# Sequence changes in a nanobody against the iron-sulfur subunit of ubiquinol-cytochrome c reductase

The starting design is a 118-residue nanobody modelled against the iron-sulfur subunit of ubiquinol-cytochrome c reductase. All structures and binding outcomes here are computed, not measured.

Target sequence: MSEHNTHSESMAGSGSEGEPTRRDFLYLTAGMAGVVGAVSVAWPFIDQMRPDASTLALASIEVDVSALQPGMSLTVKWRGKPVFIRNRTDKEVEEAKGVPMAQLKDPQARNANVPEGAETSQATDLNRSAGKGKENWIVMIGSCTHLGCVPLGQAGEYGGWFCPCHGSVYDTAGRIRKGPAPENLHIPNYAFVTDSVIKIG

Starting design: QVQLQESGGGLVQAGGSLRLSCAASGTTFRIDVMGWYRQAPGKEREFVATIFYDGSTYYADSVKGRFTISRDNAKNTVYLQMNSLKPEDTAVYYCAVFIFGDGQLTYWGQGTQVTVSS

Predicted starting complex, target first:
Amino acid sequence: MSEHNTHSESMAGSGSEGEPTRRDFLYLTAGMAGVVGAVSVAWPFIDQMRPDASTLALASIEVDVSALQPGMSLTVKWRGKPVFIRNRTDKEVEEAKGVPMAQLKDPQARNANVPEGAETSQATDLNRSAGKGKENWIVMIGSCTHLGCVPLGQAGEYGGWFCPCHGSVYDTAGRIRKGPAPENLHIPNYAFVTDSVIKIG
Amino acid sequence: QVQLQESGGGLVQAGGSLRLSCAASGTTFRIDVMGWYRQAPGKEREFVATIFYDGSTYYADSVKGRFTISRDNAKNTVYLQMNSLKPEDTAVYYCAVFIFGDGQLTYWGQGTQVTVSS
Repeated sequence: MSEHNTHSESMAGSGSEGEPTRRDFLYLTAGMAGVVGAVSVAWPFIDQMRPDASTLALASIEVDVSALQPGMSLTVKWRGKPVFIRNRTDKEVEEAKGVPMAQLKDPQARNANVPEGAETSQATDLNRSAGKGKENWIVMIGSCTHLGCVPLGQAGEYGGWFCPCHGSVYDTAGRIRKGPAPENLHIPNYAFVTDSVIKIG
Repeated sequence: QVQLQESGGGLVQAGGSLRLSCAASGTTFRIDVMGWYRQAPGKEREFVATIFYDGSTYYADSVKGRFTISRDNAKNTVYLQMNSLKPEDTAVYYCAVFIFGDGQLTYWGQGTQVTVSS
């Protein structure tokens, strides 16, 4: 799913613009009695749709991962999408490290946290992980890059993720290995803000 | 709660045919994707075929031209016609359905055995 980032500046305008001319504007709207009625009925819905606070709350989240032992996963919702957080086992990390770059269908890290085009933009396990000192951790948007179905974890031929809709198979670093998906599972902007708390977004 | 009932498995000789059926019940929501998957002893579950509500189909390369997936939307039932069966097709075949909404709901059947003897 390519959800448009609605971090367009939500410029729900203050009503202060045009105060002297608003008296003239009120005269123009004097014949629009239905406007008052429509506003009265719609106001509870409009007020609940105010995006300022909720948009900021959705722009980033903090996730406590202190309880995630190796082999455990957590899925959280961020900007309407599932985000997979996994503390990988040593076996899963070693399996991903053992894959030659030449065998990858998508050699790019697809990691929002690394510069595009740099050597660090290649899809090594290190570049897919949280990096040195946290190589066991992986954080990915749980949306298949084909048509957006949610992959199933610890499934498929490579022990990683398996998208059942068209049979795409991802390895333990979330890299596409088989099937029609064109790209590795995308890694969002995130960081460990402490050893046990991840900020996504 | 969605329930899936598979049928049609069994023993067949190589070159033969079988037709699998899977009926889904317990939902009023549209079932967006129905599919067949298989797992041979000692192997991971693999994709066989899917069919979308609009009739669009997708097949694993290993079964293209031999297997045909179809669905009856009024009965919430998916079928897999398996022709020209090979011993390599021997597996437990699982039906699954996917319902899209505020997320993806996934339901699996219990599986039906298909054995292809040489």

Residues are numbered sequentially along each chain, not by an antibody scheme. The nanobody's framework lies against the target: Y37 packs on target F162 and P164 and hydrogen-bonds to the P164 backbone, E44 meets target G156 and E157, and F47 covers target F162, H166 and G167. CDR2 sits beside target C165 and H166, while CDR3 reaches target K77, C149, V150 and P164. Each design is compared with the parent, the best design up to that point.

## Y58->R/F100->L/D102->F

In the parent, Y58 of CDR2 packs on target H166. In CDR3, F100 packs on target C149 and D102 forms a salt bridge with target K77. Set against the parent, this design has inferior predicted binding. No reliable pose emerges, and the loss of two rings and a charge pair cannot be apportioned.

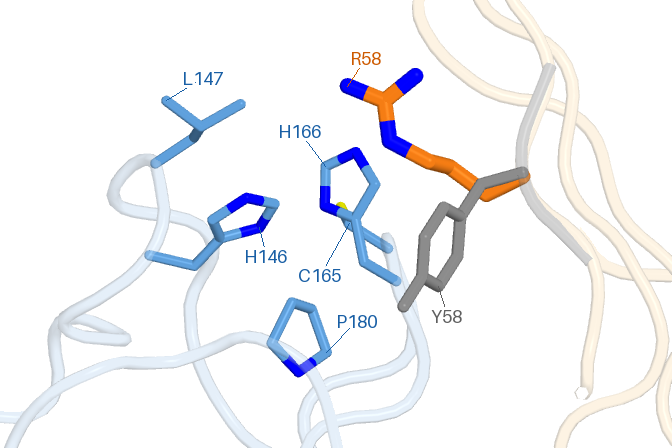
Y58->R on the parent's pose near target C165, H166 and P180, with the old side chain gray, the new one orange and target residues blue. Dashes in these pictures mark polar contacts in a single prediction; a bond that most other predictions lack is treated as absent in the text.

## V33->T/Y58->T/F100->R

V33 of CDR1 grazes target C165, while Y58 and F100 rest on target H166 and C149. Together, the changes decrease predicted affinity. The model cannot place the binder confidently, perhaps because more polar side chains replace packing surface at all three sites.

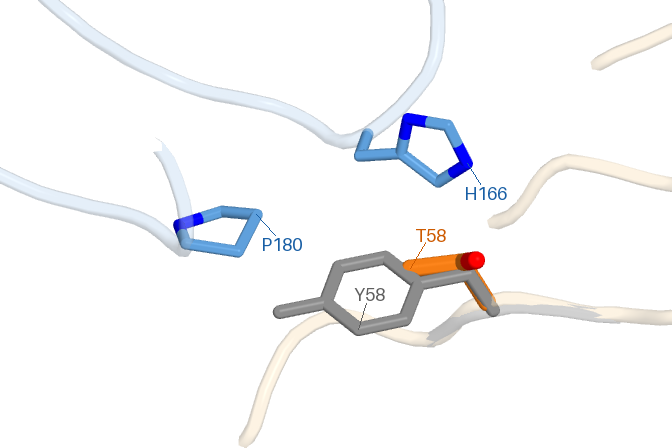
Y58->T on the parent's pose, beside target H166 and P180.

## Y58->V/F98->Y/T106->Q

Y58 contacts target H166. In CDR3, F98 packs on target P164 and T106 lightly brushes target L152. With these changes, expected affinity falls and the pose is uncertain. Valine may be too short to replace a ring, or the added polar groups may suit proline and leucine poorly.

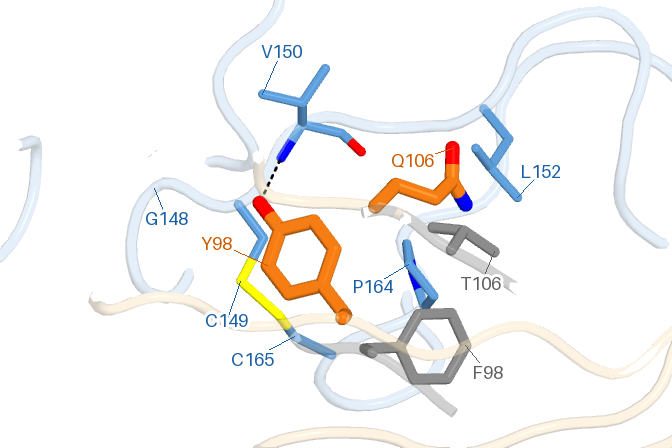
F98->Y and T106->Q with target V150, L152, P164 and C165.

## T50->S/F52->L/F98->Y

In CDR2, T50 packs on target C165 and hydrogen-bonds to its backbone, and F52 lies on target H166. F98 covers target P164. Versus the parent, this design is predicted to be the weaker binder. Although each change is fairly conservative, the combination yields no dependable pose, and the cause is unresolved.

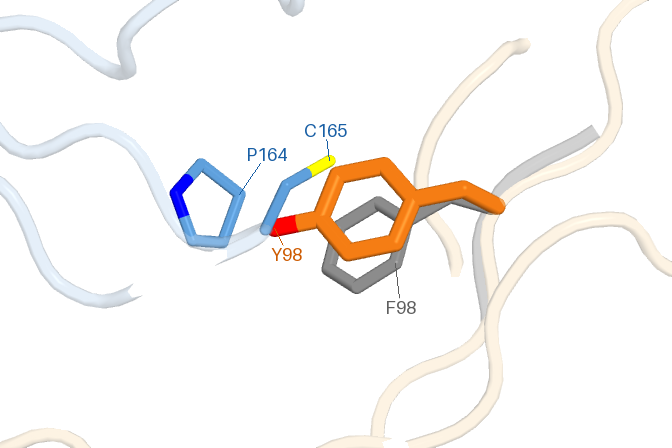
F98->Y on the parent's pose, beside target P164 and C165.

## T50->E/Y58->L/D102->N

The old residues engage the target at the C165 backbone, H166 and K77, respectively. The modelled interface is worse than the parent's, with no settled placement. Glutamate lacks threonine's hydrogen-bond donor and asparagine cannot form a salt bridge, but neither effect is separated from the loss of Y58.

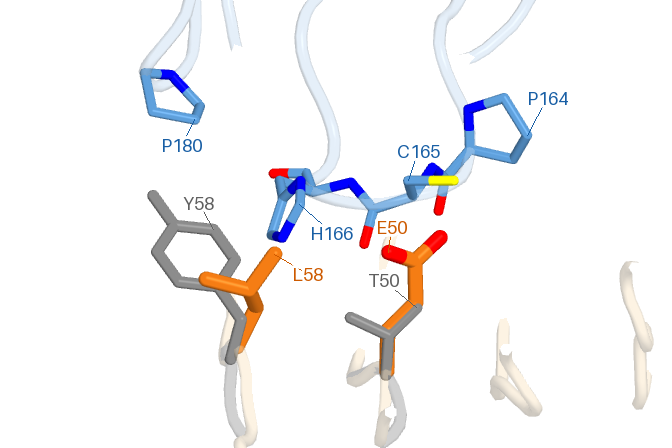
T50->E and Y58->L on the parent's pose, near target C165, H166 and P180.

## V33->L/Y53->R/T106->I

V33 and T106 make only marginal contact with target C165 and L152, and Y53 of CDR2 has no steady partner. Applied to the parent, the changes strongly favor predicted binding, and this design becomes the parent. L33 now packs on target C165 and I106 on target L152, while R53 makes no lasting contact. Larger hydrophobic side chains plausibly close two gaps, though no single change can be credited.

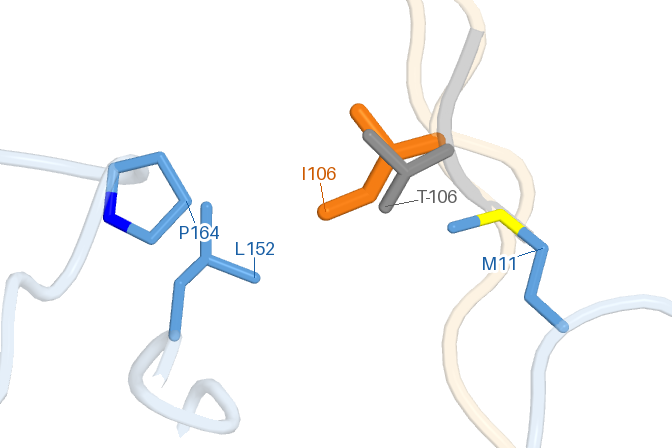
T106->I near target L152 and P164, with the earlier binder overlaid on this design's pose.

## Y58->N/F100->K/L105->E

Y58 now packs on both H166 and P180 of the target. F100 touches target C149, and L105 of CDR3 has no steady contact. Predicted binding proves far inferior to the parent's. The pose is unreliable, possibly because two packing rings give way to polar or charged groups.

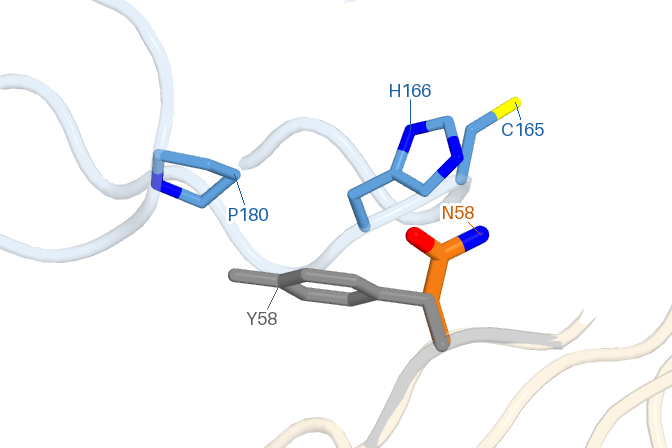
Y58->N on the parent's pose, near target C165, H166 and P180.

## F52->H

F52 packs on target H166. This single change increases predicted affinity and is carried forward. H52 has no steady target contact, but the pose shifts and binder F98 gains packing on target C165. The smaller, more polar ring may let the binder settle more favorably, so the benefit appears indirect.

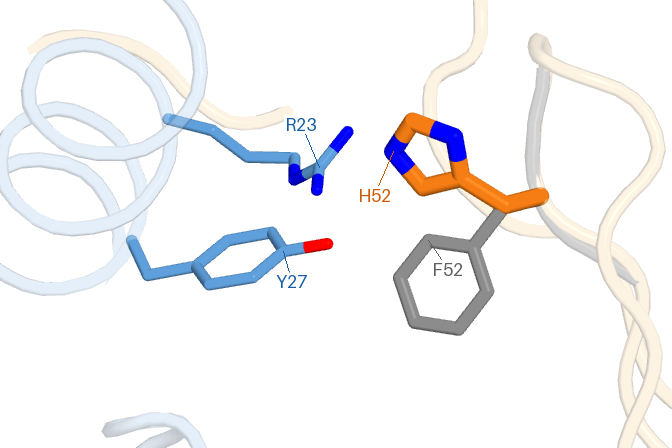
F52->H with target R23 and Y27, the earlier binder overlaid on this design's pose.

## F98->W/G103->N/L105->Q

F98 packs on target P164 and C165, whereas G103 and L105 of CDR3 have no regular partners. With these changes, expected affinity falls sharply and no confident pose remains. Tryptophan may be too bulky for the site, or losing glycine may restrict the loop.

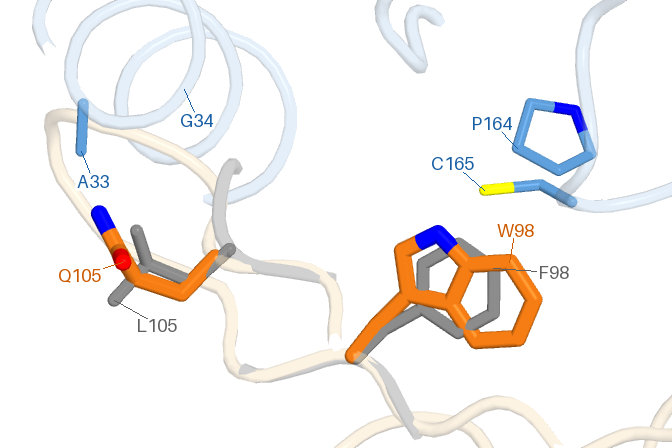
F98->W and L105->Q on the parent's pose, with target A33, G34, P164 and C165.

## Y58->L

Y58 lies against target H166 and P180. Versus the parent, this design is predicted to be a much weaker binder. This change alone leaves the pose undetermined. Leucine is hydrophobic but lacks tyrosine's flat ring, reach and hydroxyl, so hydrophobicity alone seems insufficient. The earlier designs with arginine, threonine, valine or asparagine here fit that reading.

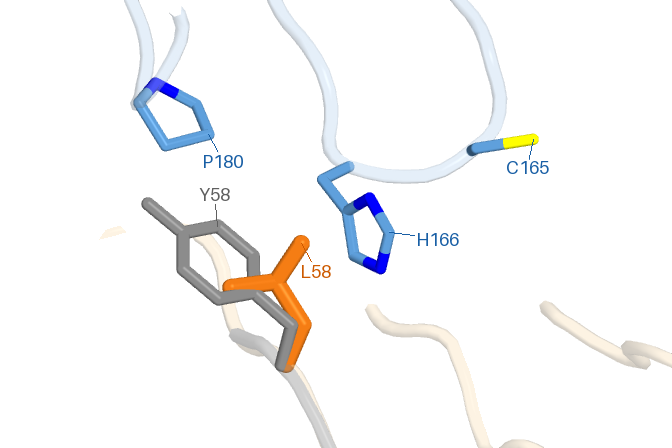
Y58->L on the parent's pose, beside target C165, H166 and P180.

## H52->T/D54->E/F100->K

H52 and D54 of CDR2 make no steady contact, while F100 packs on target C149. The modelled interface is far worse than the parent's, and the binder has no dependable placement. Replacing a packing ring with a charge is a plausible cause, but the CDR2 changes may contribute.

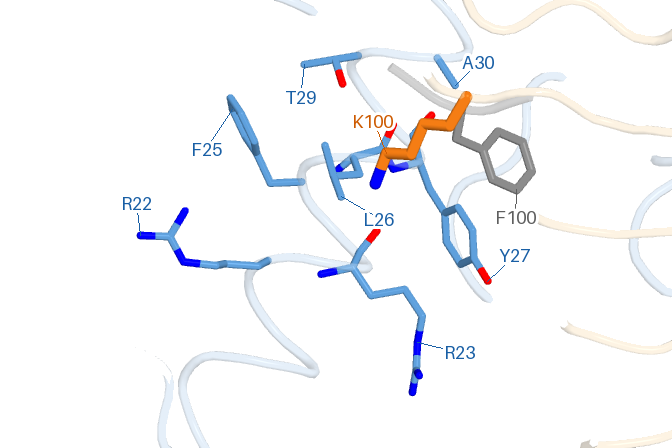
F100->K on the parent's pose, near target L26, Y27 and A30.

## I99->L/F100->Y/G101->Q

Of these consecutive CDR3 residues, only F100 has a steady partner, target C149. The changes strongly disfavor predicted binding and leave the pose uncertain. Keeping a ring at position 100 is not enough here. The added hydroxyl or an altered loop shape could be responsible.

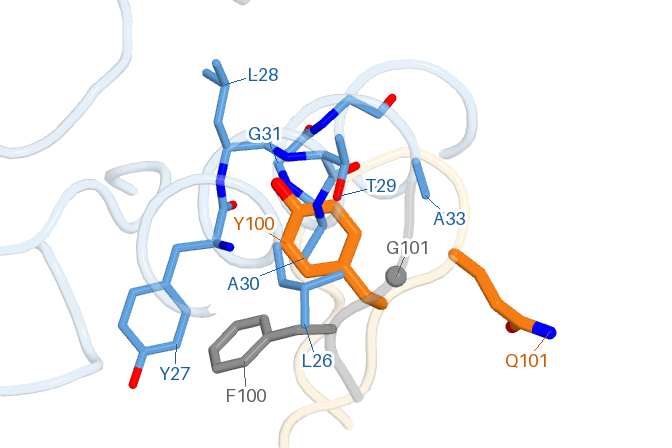
F100->Y and G101->Q on the parent's pose, near target L26, Y27 and A30.

## H52->D/Y58->L/Q104->F

H52 has no steady contact, and Y58 packs on target H166 and P180. Q104 of CDR3 packs on target V150 and hydrogen-bonds to its backbone. Against the parent, predicted binding is far inferior, with no reliable pose. Phenylalanine lacks glutamine's hydrogen-bonding amide, but Y58->L alone could account for the result.

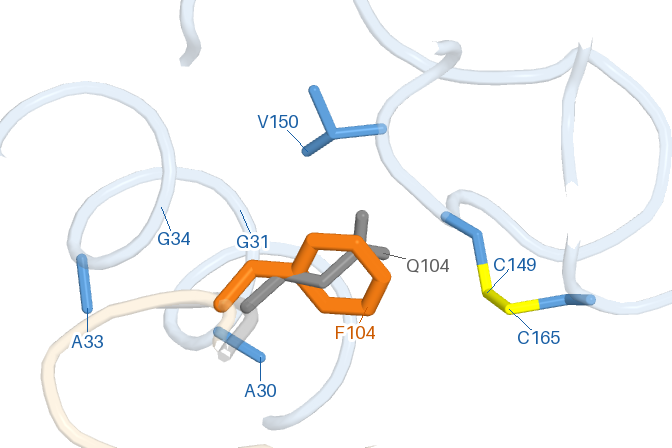
Q104->F on the parent's pose, near target C149, V150 and C165.

## F100->L

F100 rests on target C149. The change greatly decreases predicted affinity. The pose shifts, and L100 only grazes target C149. Phenylalanine's size and shape may help seat CDR3, consistent with the poorer designs containing arginine, lysine or tyrosine here.

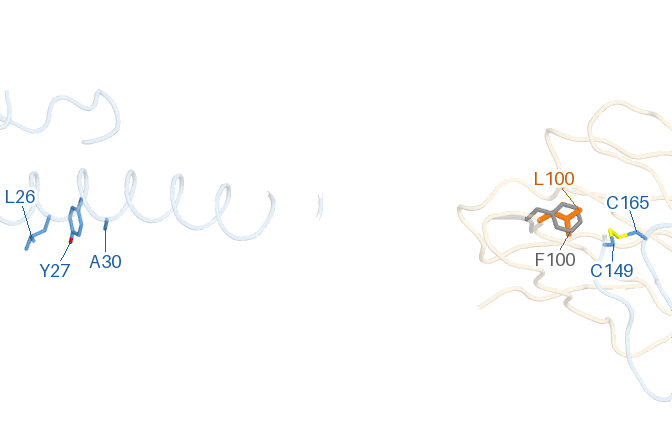
F100->L with target L26, Y27, A30, C149 and C165.

## L33->M/G101->I/L105->D

L33 packs on target C165, while G101 and L105 have no steady partners. With these changes, expected affinity rises, and the design replaces the parent. M33 keeps the packing on target C165, and neither I101 nor D105 gains a steady contact. The pose shifts and F100 leaves target C149, so that contact is dispensable in this design. The contacts do not explain the gain.

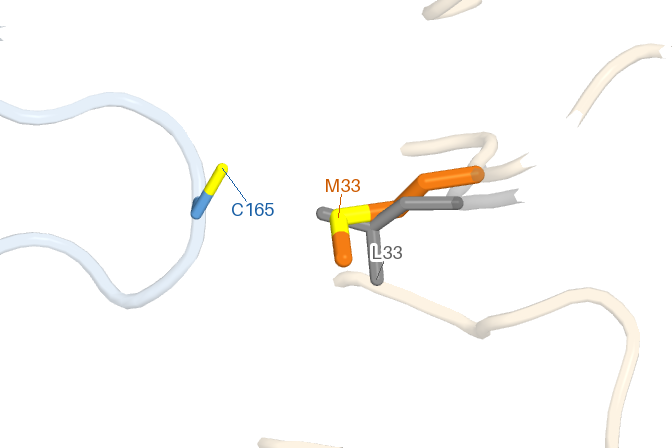
L33->M beside target C165.

## The best design

This last design is the best overall, with a confidently modelled interface and predicted binding far better than at the start. It carries V33->M/F52->H/Y53->R/G101->I/L105->D/T106->I.

Final design: QVQLQESGGGLVQAGGSLRLSCAASGTTFRIDMMGWYRQAPGKEREFVATIHRDGSTYYADSVKGRFTISRDNAKNTVYLQMNSLKPEDTAVYYCAVFIFIDGQDIYWGQGTQVTVSS

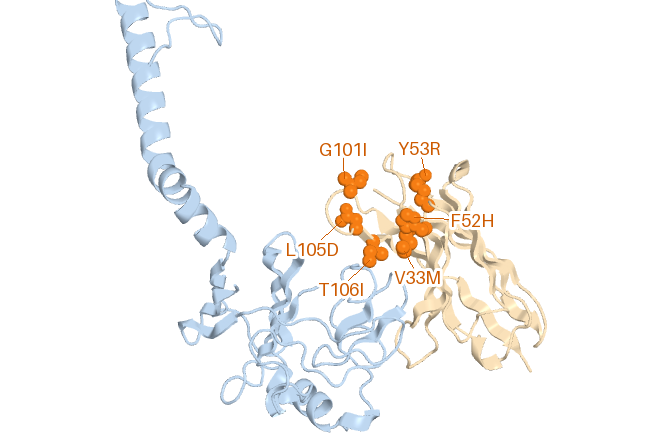
The final complex, with the target pale blue, the binder pale orange and side chains that differ from the start as orange spheres.

## What the target favors

The predictions favor a binder that covers the target from F162 to G167, with largely nonpolar packing anchored by hydrogen bonds to the backbone. Binder Y37, F47, Y58 and F98 supply rings against target F162, P164, C165, H166 and P180, while binder E44 lies against target G156 and E157. Binder Y37, T50 and Q104 hydrogen-bond to the backbones of target P164, C165 and V150. The framework contacts persist but are never varied.

Larger hydrophobic side chains appear to suit binder position 33 (leucine or methionine, against target C165) and position 106 (isoleucine, against target L152), though neither is tested alone. Histidine is preferred to phenylalanine at binder position 52. The starting salt bridge to target K77 is absent from the final interface.

The predictions argue most clearly against replacing binder Y58 or F100, since leucine alone at either position is very costly, even though F100 ends without a steady contact. Enlarging F98 or altering T50 or Q104 also accompanies weaker predicted binding, but only in combination with other changes.